# Minibinder substitutions against a Streptomycetaceae regulatory protein

A tryptophan, flanked on its strand by a proline and an alanine, is the most distinctive residue of this site. The target is a regulatory protein from Streptomycetaceae, possibly a single domain of it, and the binder is a 64-residue minibinder.

Target sequence: MARIVIRPDLTDTLHMVATPPAPKLADAATGLVATDRESGAQLYTVQLLETYDGTAQLIKVTVPEGGFDTSLTAGAVVRPVGLLATPWANVFNGQVQHGVAYRAASLASSSATGVSAAPADAPKAAKS

Starting binder: GELNLSDYVLIFRERFKKEYEPEVEKYLAELFAKVGGVLVRRERRGNSVTLEYAVPDPNARAAQ

Here is the predicted structure of the unmutated complex.
Amino acid sequence: MARIVIRPDLTDTLHMVATPPAPKLADAATGLVATDRESGAQLYTVQLLETYDGTAQLIKVTVPEGGFDTSLTAGAVVRPVGLLATPWANVFNGQVQHGVAYRAASLASSSATGVSAAPADAPKAAKS
Amino acid sequence: GELNLSDYVLIFRERFKKEYEPEVEKYLAELFAKVGGVLVRRERRGNSVTLEYAVPDPNARAAQ
């Protein structure tokens, strides 16, 4: 079965930085940083408080270097551009493990990029 | 059926356009079946749907 990547509907959704972007580790034991295999760009993780319709959740989003203002701080309002969600689940040593891997091409601020982006894609099989 | 959420742990919640609901639900059902996950909430609102999946809380099962 082909993996599906979900594009969340961000209509009426607000994102605020909870934890600013920090280097993503590929290997915690060695401290090796994660990089995008295609571009070589260093990858970062940011925690965003996502609010919609009186509810909230924290999501951890992977973004590449160059995709965010290095001066971002907690409390900044951003728009994750090209946000994709990949759910995962497995059983390891008899324990359920689960999560959602979020990634975005960039984090736009309202002062930097404007707000007129159109929806790009439907959910589809994972790229090649 | 009404589920008692204190007996379940939420493992997935996402909102997306409802035109993709059949495709996404089929994938999620297959993905989460391998860990005992079940659909616990479906909310359609406007042009969007929210799906939530959960597993039984292993502490509640262990306590029986």
């Amino acid at each position: 079965m082909a993996r599906i990547v979900i594009r969340p509907d961000l209509t009426d959704t607000l994102h605020m930085v909870a934890t600013p972007p920090a280097p993503k580790l590929a290997d915690a034991a060695t401290g090796l940083v994660a990089t995008d295999r295609e571009s070589g760009a260093q990858l970062y993780t940011v925690q965003l408080l996502e609010t919609y319709d009186g509810t909230a959740q924290l999501i951890k989003v992977t973004v590449p270097e160059g995709g965010f203002d290095t001066s971002l701080t907690a409390g900044a309002v951003v728009r994750p551009v090209g946000l994709l969600a990949t759910p995962w689940a497995n059983v390891f040593n008899g324990q359920v493990q689960h999560g959602v891997a979020y990634r975005a091409a960039s984090l736009a601020s309202s002062s930097a990029t404007g707000v007129s982006a159109a929806p790009a894609d439907a959910p589809k099989a994972a790229k090649s | 059926g009404e589920l008692n959420l204190s007996d379940y742990v939420l493992i997935f919640r996402e909102r997306f356009k409802k035109e993709y609901e059949p495709e996404v639900e089929k994938y999620l059902a297959e993905l989460f079946a391998k860990v005992g996950g079940v659909l616990v909430r479906r909310e359609r609102r406007g042009n969007s749907v929210t799906l939530e999946y959960a597993v039984p809380d292993p502490n509640a099962r262990a306590a029986q």

All structures here are predicted, and every change in binding is a model's assessment of them rather than a measurement.

At the start, the binder's first helix lies across the target's N-terminal residues and the strand around W88. The binder's first strand runs beside the target loop holding P8 and D9, and also reaches target H98, V100 and Y102. Each step makes substitutions in the working design, the best one so far, and is compared with it.

## L31F

With phenylalanine at binder position 31, the design is far less likely to bind, by the model. The original leucine, on the first helix, rests against target P87 and W88. The variant cannot be placed on the target with confidence, so there are no new contacts to read. A rigid aromatic ring may fit poorly in a space that suits leucine. The starting sequence remains the working design.

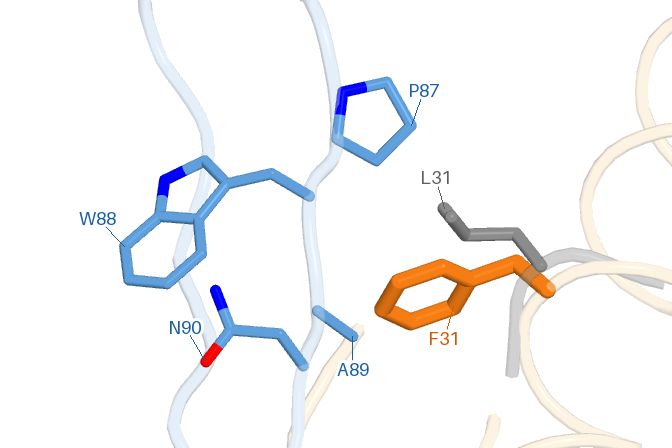
L31F laid onto the earlier design's pose near target P87, W88, A89 and N90, with the old side chain gray, the new one orange and the target's residues blue. Dashes in these pictures mark polar contacts in a single prediction; the text goes by what most predictions agree on, which may be fewer bonds.

## I11H/L31V/S48Y

This combination ranks far lower and is dropped. On the binder's first strand, H11 keeps the isoleucine's contact with target H98 and adds hydrogen bonds to it and to the G99 backbone. The shorter V31 touches target W88 and A89 but misses P87. On the third strand, Y48 leans on target D9 without the hydrogen bond that serine makes. The new polar contacts apparently fail to offset the losses, though no one substitution can be blamed.

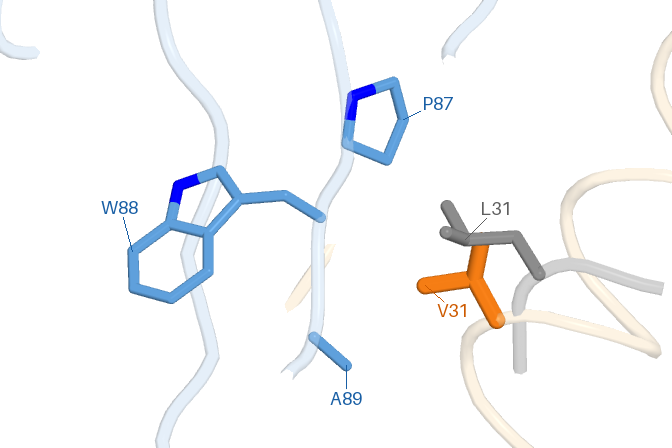
L31V beside target P87, W88 and A89.

## R15D

Computed binding falls sharply when this first-strand arginine becomes aspartate. Binder R15 pairs backbone to backbone with target D9 and forms a salt bridge with it. It also hydrogen bonds to target T13 and the D9 and T11 backbones, and lies against Y52. No reliable pose emerges for the variant. Aspartate is probably too short for this network, and would bring a negative charge toward the acidic D9. The arginine stays.

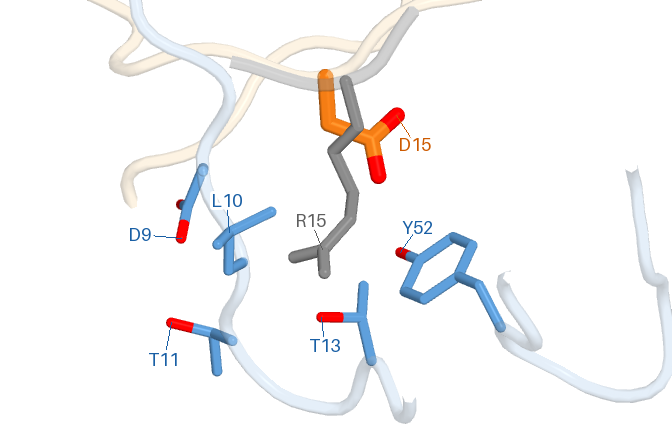
R15D with target D9, L10, T11, T13 and Y52.

## F32Y

The tyrosine variant is predicted to bind more tightly and becomes the working design. This first-helix residue sits against target A89 both before and after, while binder E30 loses its contact with target M1. Tyrosine keeps the ring and adds a hydroxyl, which could suit a partly exposed position. No new hydrogen bond to the target appears, however, and the contacts do not explain the gain.

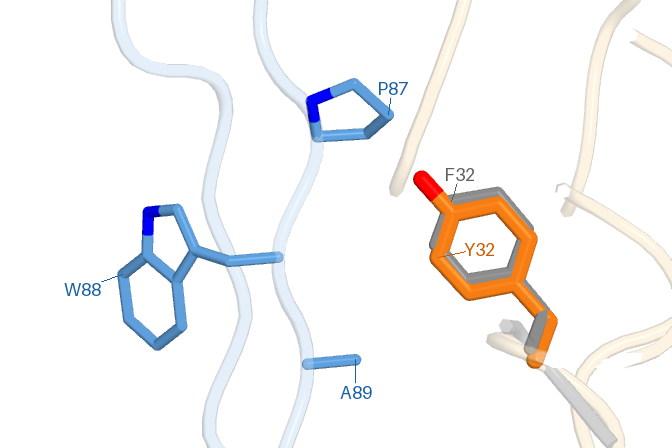
F32Y near target P87, W88 and A89.

## I11S/L31W/V35H

Together these make the design much less likely to bind, by the model, and none is kept. Binder S11 still touches target H98 and gains a hydrogen bond to it. Binder L31, which in the working design spans target M1, P87, W88 and A89, reaches only W88 and A89 as tryptophan. One helical turn along, V35 covers target A89, N90, V91 and V96, whereas H35 only grazes the valines. Binder Y32 also leaves A89. The larger rings may keep the helix from seating closely, but their effects cannot be separated.

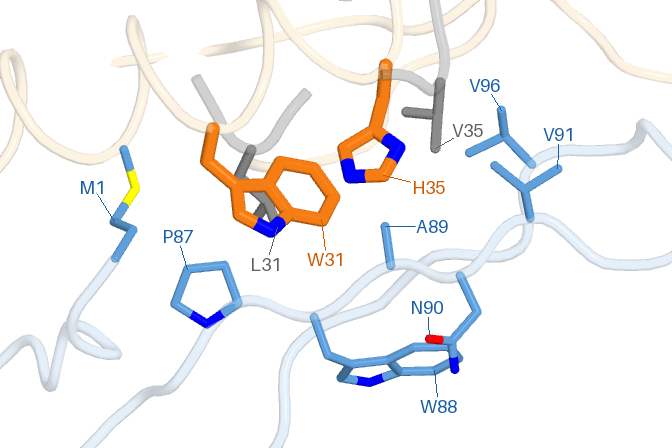
L31W and V35H with target M1, the P87 to V91 stretch, and V96.

## G46D

Computed binding is essentially unchanged. Position 46 lies in a binder loop and has no lasting contact with the target as glycine or as aspartate. Nearby, binder S48 loses its hydrogen bond to target D9, which suggests that this bond is dispensable. The working design keeps its glycine.

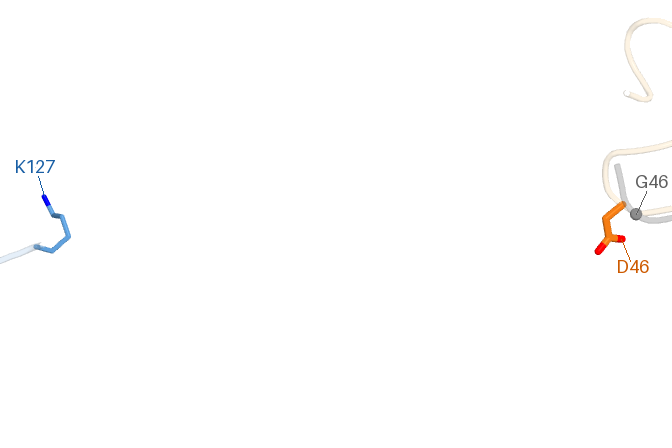
G46D with target K127.

## E14Q

Glutamine ranks level with glutamate and is not adopted. On the binder's first strand, E14 touches target P8 and Y102 and hydrogen bonds to Y102. Q14 keeps the P8 contact and the hydrogen bond, though it no longer packs against the tyrosine, and binder E30 regains target M1. The amide has similar reach and can still hydrogen bond, so the negative charge seems unnecessary.

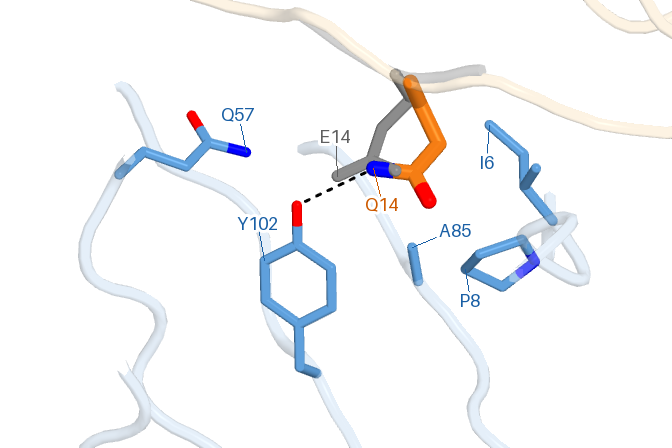
E14Q among target I6, P8, Q57, A85 and Y102.

## Y27M

The model finds this variant about as likely to bind as the working design. Binder Y27, on the first helix, covers target M1, R3 and I4, while methionine touches only I4. Binder L31 picks up target I4 as V24 lets go of it, and binder V55 meets target V96. The ring's broad contact with the target's N terminus appears to be worth little. Tyrosine is retained.

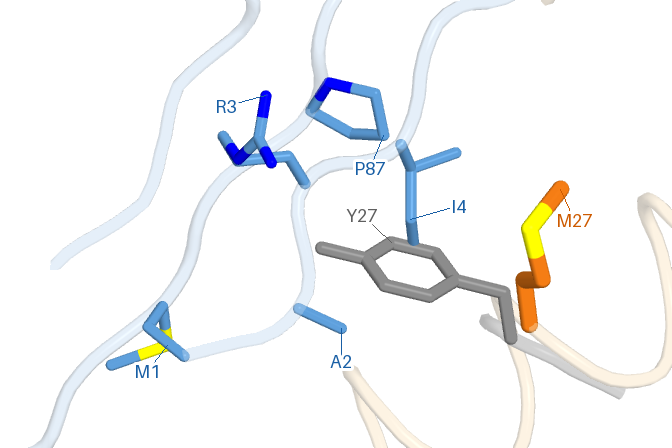
Y27M beside target M1, A2, R3, I4 and P87.

## K17P/Y20D/V55R

Computed binding goes up, and all three substitutions enter the working design. None of the original residues holds a steady contact with the target. Now binder P17, on the first strand, brushes target R7, and D20, on the first helix, forms a salt bridge with it. On the third strand, R55 lies against target V96. Binder Y27 also gains target P87, and E30 gains M1. An acid facing R7 and a long side chain reaching V96 are both plausible benefits, but neither is tested alone.

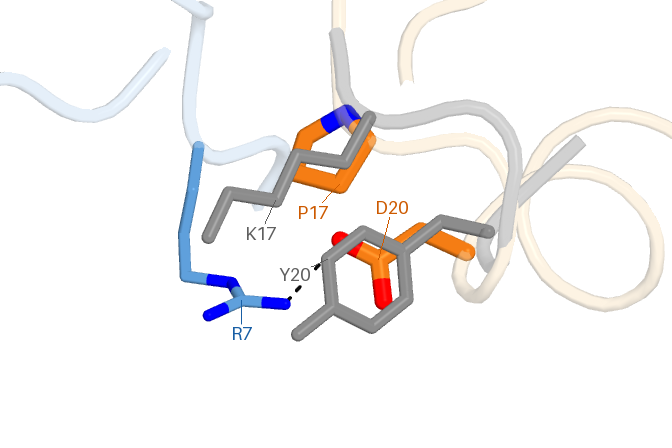
Y20D and K17P near target R7.

## Y27D

With aspartate here the design is predicted to bind more tightly, and it is carried forward. Binder Y27 touches target M1, R3, I4 and P87, but D27 touches only I4, which binder L31 now reaches too. Binder F12 loses target V100, R15 loses its hydrogen bond to target T13, and D20 loses its salt bridge to target R7.

These contacts do not account for the gain, especially since methionine gives the same I4 contacts without one. A negative charge might suit the neighborhood of target R3, although no salt bridge is seen there.

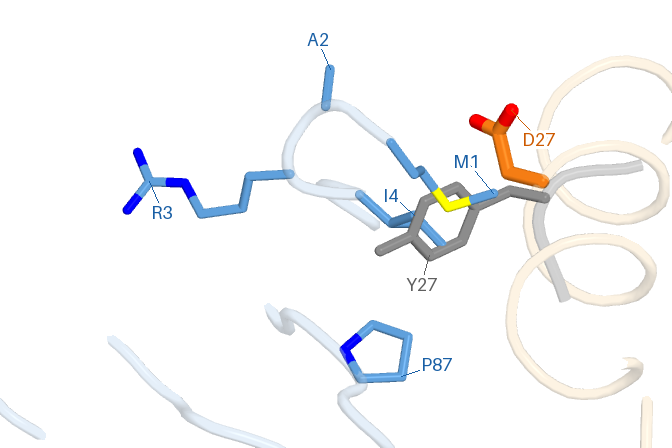
Y27D beside target M1, A2, R3, I4 and P87.

## A33S

The ranking hardly moves. Although position 33 is on the binder's first helix, neither alanine nor serine makes steady contact with the target. The added hydroxyl has no evident partner across the interface, and alanine stays.

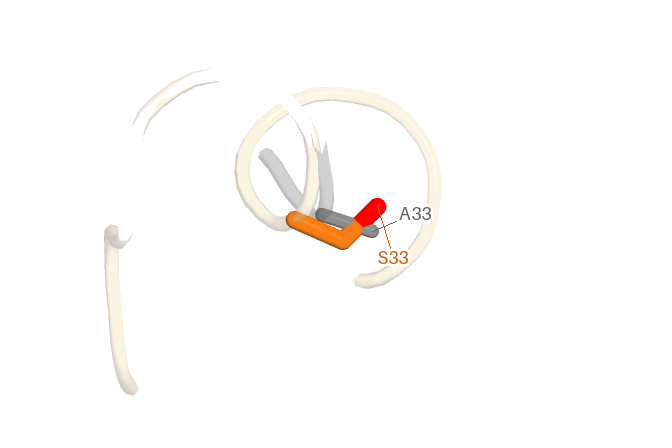
A33S, with no target residue close enough to draw.

## P56R

Predicted binding stays about where it is, so the proline is kept. This third-strand position of the binder has no persistent target contact with either side chain, unlike its neighbor R55. Elsewhere, binder D20 recovers its salt bridge to target R7 and L31 loses target M1, with no clear net effect.

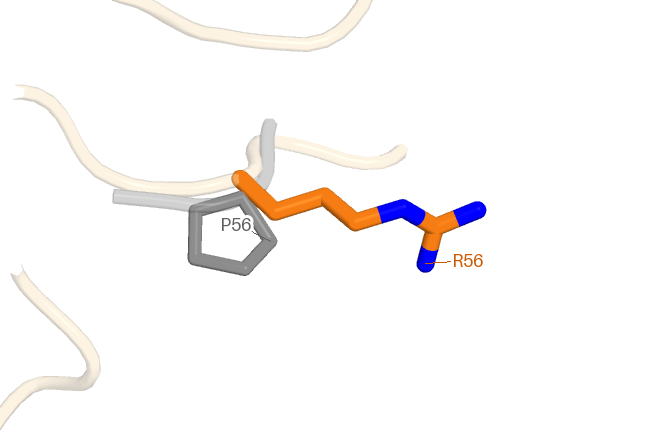
P56R, with no target residue in range to show.

## E14L/L31F/S48I

This variant is predicted to bind far more weakly and is discarded. Binder L14 cannot make the glutamate's hydrogen bond to target Y102 and settles against I6 and P8. Binder F31 keeps target I4, P87, W88 and A89 but loses M1. Binder I48 touches target D9 and T11 without serine's hydrogen bond.

Although binder R15 is unchanged, it loses its salt bridge, its packing and a hydrogen bond with target D9. New contacts from binder F12, D20 and L28 evidently do not compensate. L31F is a suspect, given its earlier result alone, but the greasy side chains around the D9 loop may contribute.

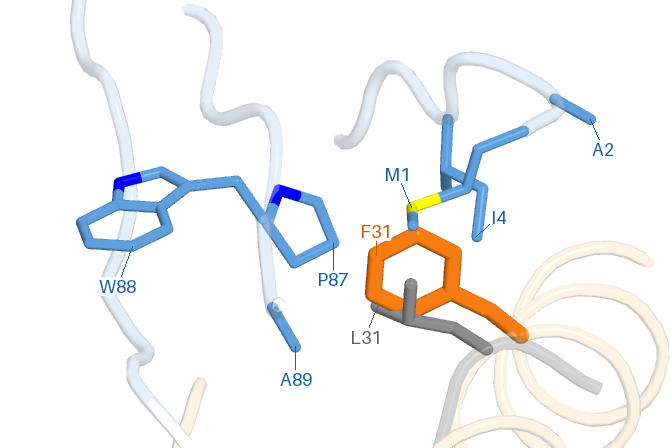
L31F with target M1, A2, I4, P87, W88 and A89.

## S6A

The model sees no real difference in binding. Binder position 6 is in a loop ahead of the first strand, and neither residue engages the target steadily. Removing the hydroxyl costs no interface contact and creates none, and the working design keeps serine.

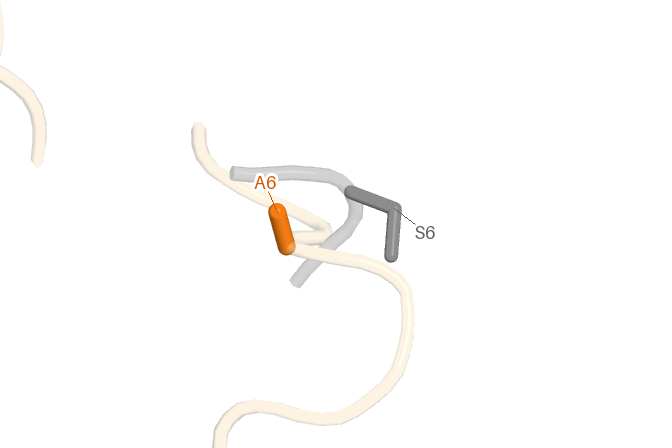
S6A, with no target residue near enough to appear.

## L31I

Isoleucine ranks lower than leucine and is not taken up. Binder L31 reaches target M1, I4, P87, W88 and A89, whereas I31 loses M1 and A89. The two side chains are the same size, but isoleucine branches next to the backbone, which changes its reach and suits a helix less well. Together with the phenylalanine result, this suggests that the position depends on shape as well as hydrophobicity.

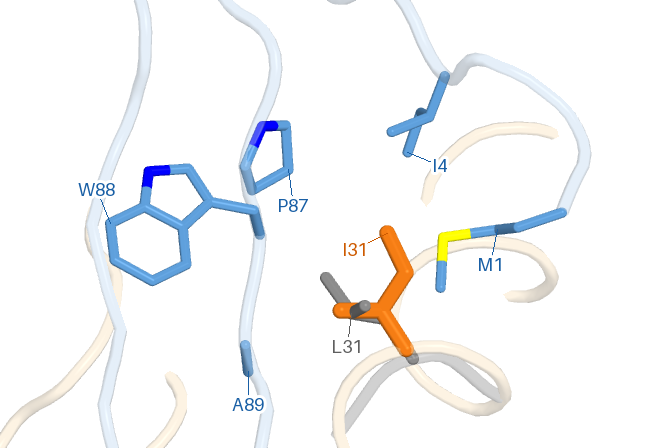
L31I against target M1, I4, P87, W88 and A89.

## E14Y

Computed binding goes down with tyrosine, so glutamate stays. Binder E14 touches and hydrogen bonds to target Y102, but Y14 lies against target I6, P87 and V100 instead. Binder F12 gives up I6 and P87 and shifts to target Q57 and V100, and binder R13 gains a hydrogen bond to target T55. The new ring seems to displace F12 while abandoning Y102. That reading fits the tolerance for glutamine, which is slimmer and keeps the hydrogen bond.

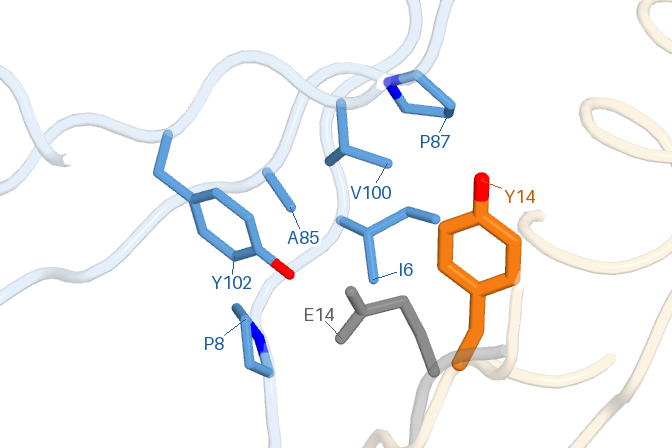
E14Y among target I6, P8, A85, P87, V100 and Y102.

## K26A

Removing this lysine leaves the design about as likely to bind, by the model, and the change is not kept. Position 26, on the binder's first helix, has no steady target contact before or after. Binder E19 and D20 both gain salt bridges to target R7. As the ranking does not follow, these charge pairs probably contribute little.

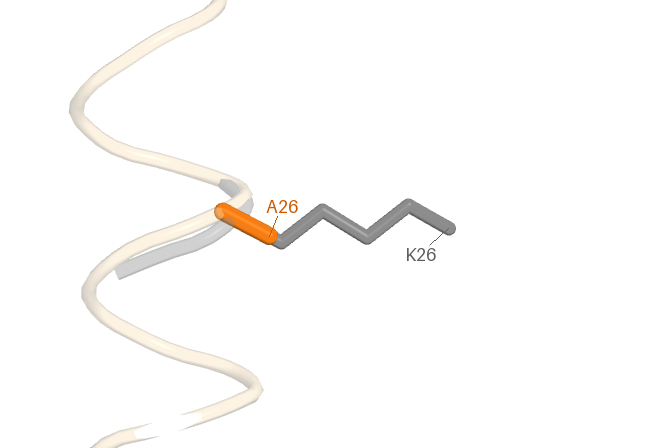
K26A, with no target residue close enough to show.

## R45Q

Glutamine makes no appreciable difference to computed binding. Binder R45, on the second strand, forms a salt bridge with target D53, while the neutral Q45 only skims target Y52. Binder E19 and D20 again pair with target R7. Either the D53 bridge matters little or the new ones offset its loss. The working design keeps arginine.

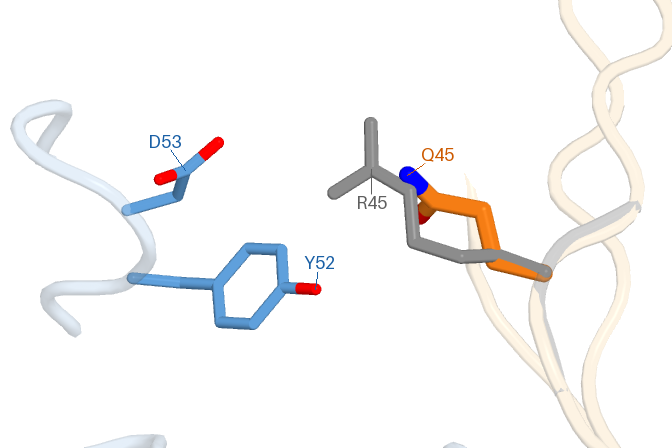
R45Q near target Y52 and D53.

## V24I

This variant ranks alongside the working design and does not replace it. Valine and isoleucine both rest on target I6 from the binder's first helix, so there seems to be room for the extra carbon but no reward for it. Binder R15 regains its hydrogen bond to target T13, and R45 loses its salt bridge to target D53.

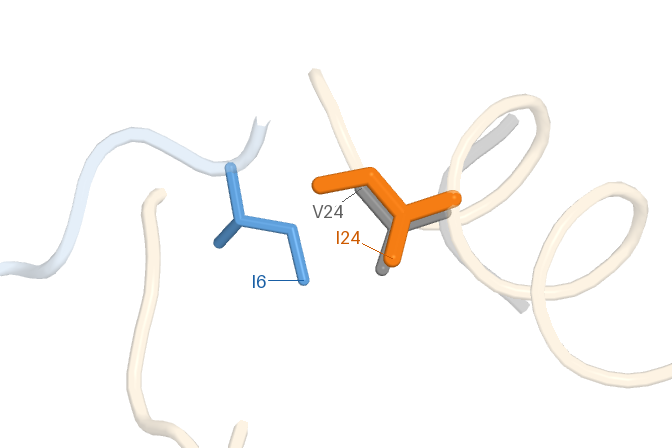
V24I against target I6.

## The final design

The best design overall carries K17P/Y20D/Y27D/F32Y/V55R. It ranks far higher than the start, and its interface is predicted with confidence.

Final binder: GELNLSDYVLIFRERFPKEDEPEVEKDLAELYAKVGGVLVRRERRGNSVTLEYARPDPNARAAQ

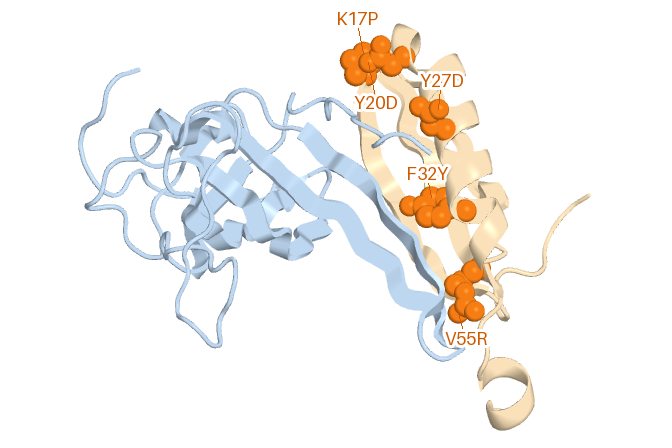
The whole final complex, with the target pale blue, the binder pale orange and the side chains that differ from the start as orange spheres.

## What this target wants from a binder

The predictions favor two anchors. One is arginine at binder position 15, paired with target D9 through both backbone and side chain. The other is leucine at binder position 31, fitted against target P87, W88 and A89 and reaching M1 and I4. Around them, binder F12, F16, V24 and L28 supply hydrophobic cover for target I6 and P87, and V35 covers A89 and V96, though most of these are never varied alone.

At binder position 14, the model prefers a slim polar side chain that hydrogen bonds to target Y102, either glutamate or glutamine. It favors tyrosine over phenylalanine at 32, and aspartate over tyrosine at 27, for reasons the contacts leave open. Binder P17, D20 and R55 are supported only as a set.

The predictions argue against an acid at 15, a tyrosine at 14, and a ring or a branch next to the backbone at 31. They give little reason to pursue the changes tried at binder positions 6, 26, 33, 46 and 56, which lack steady target contacts, or to chase extra salt bridges with target R7.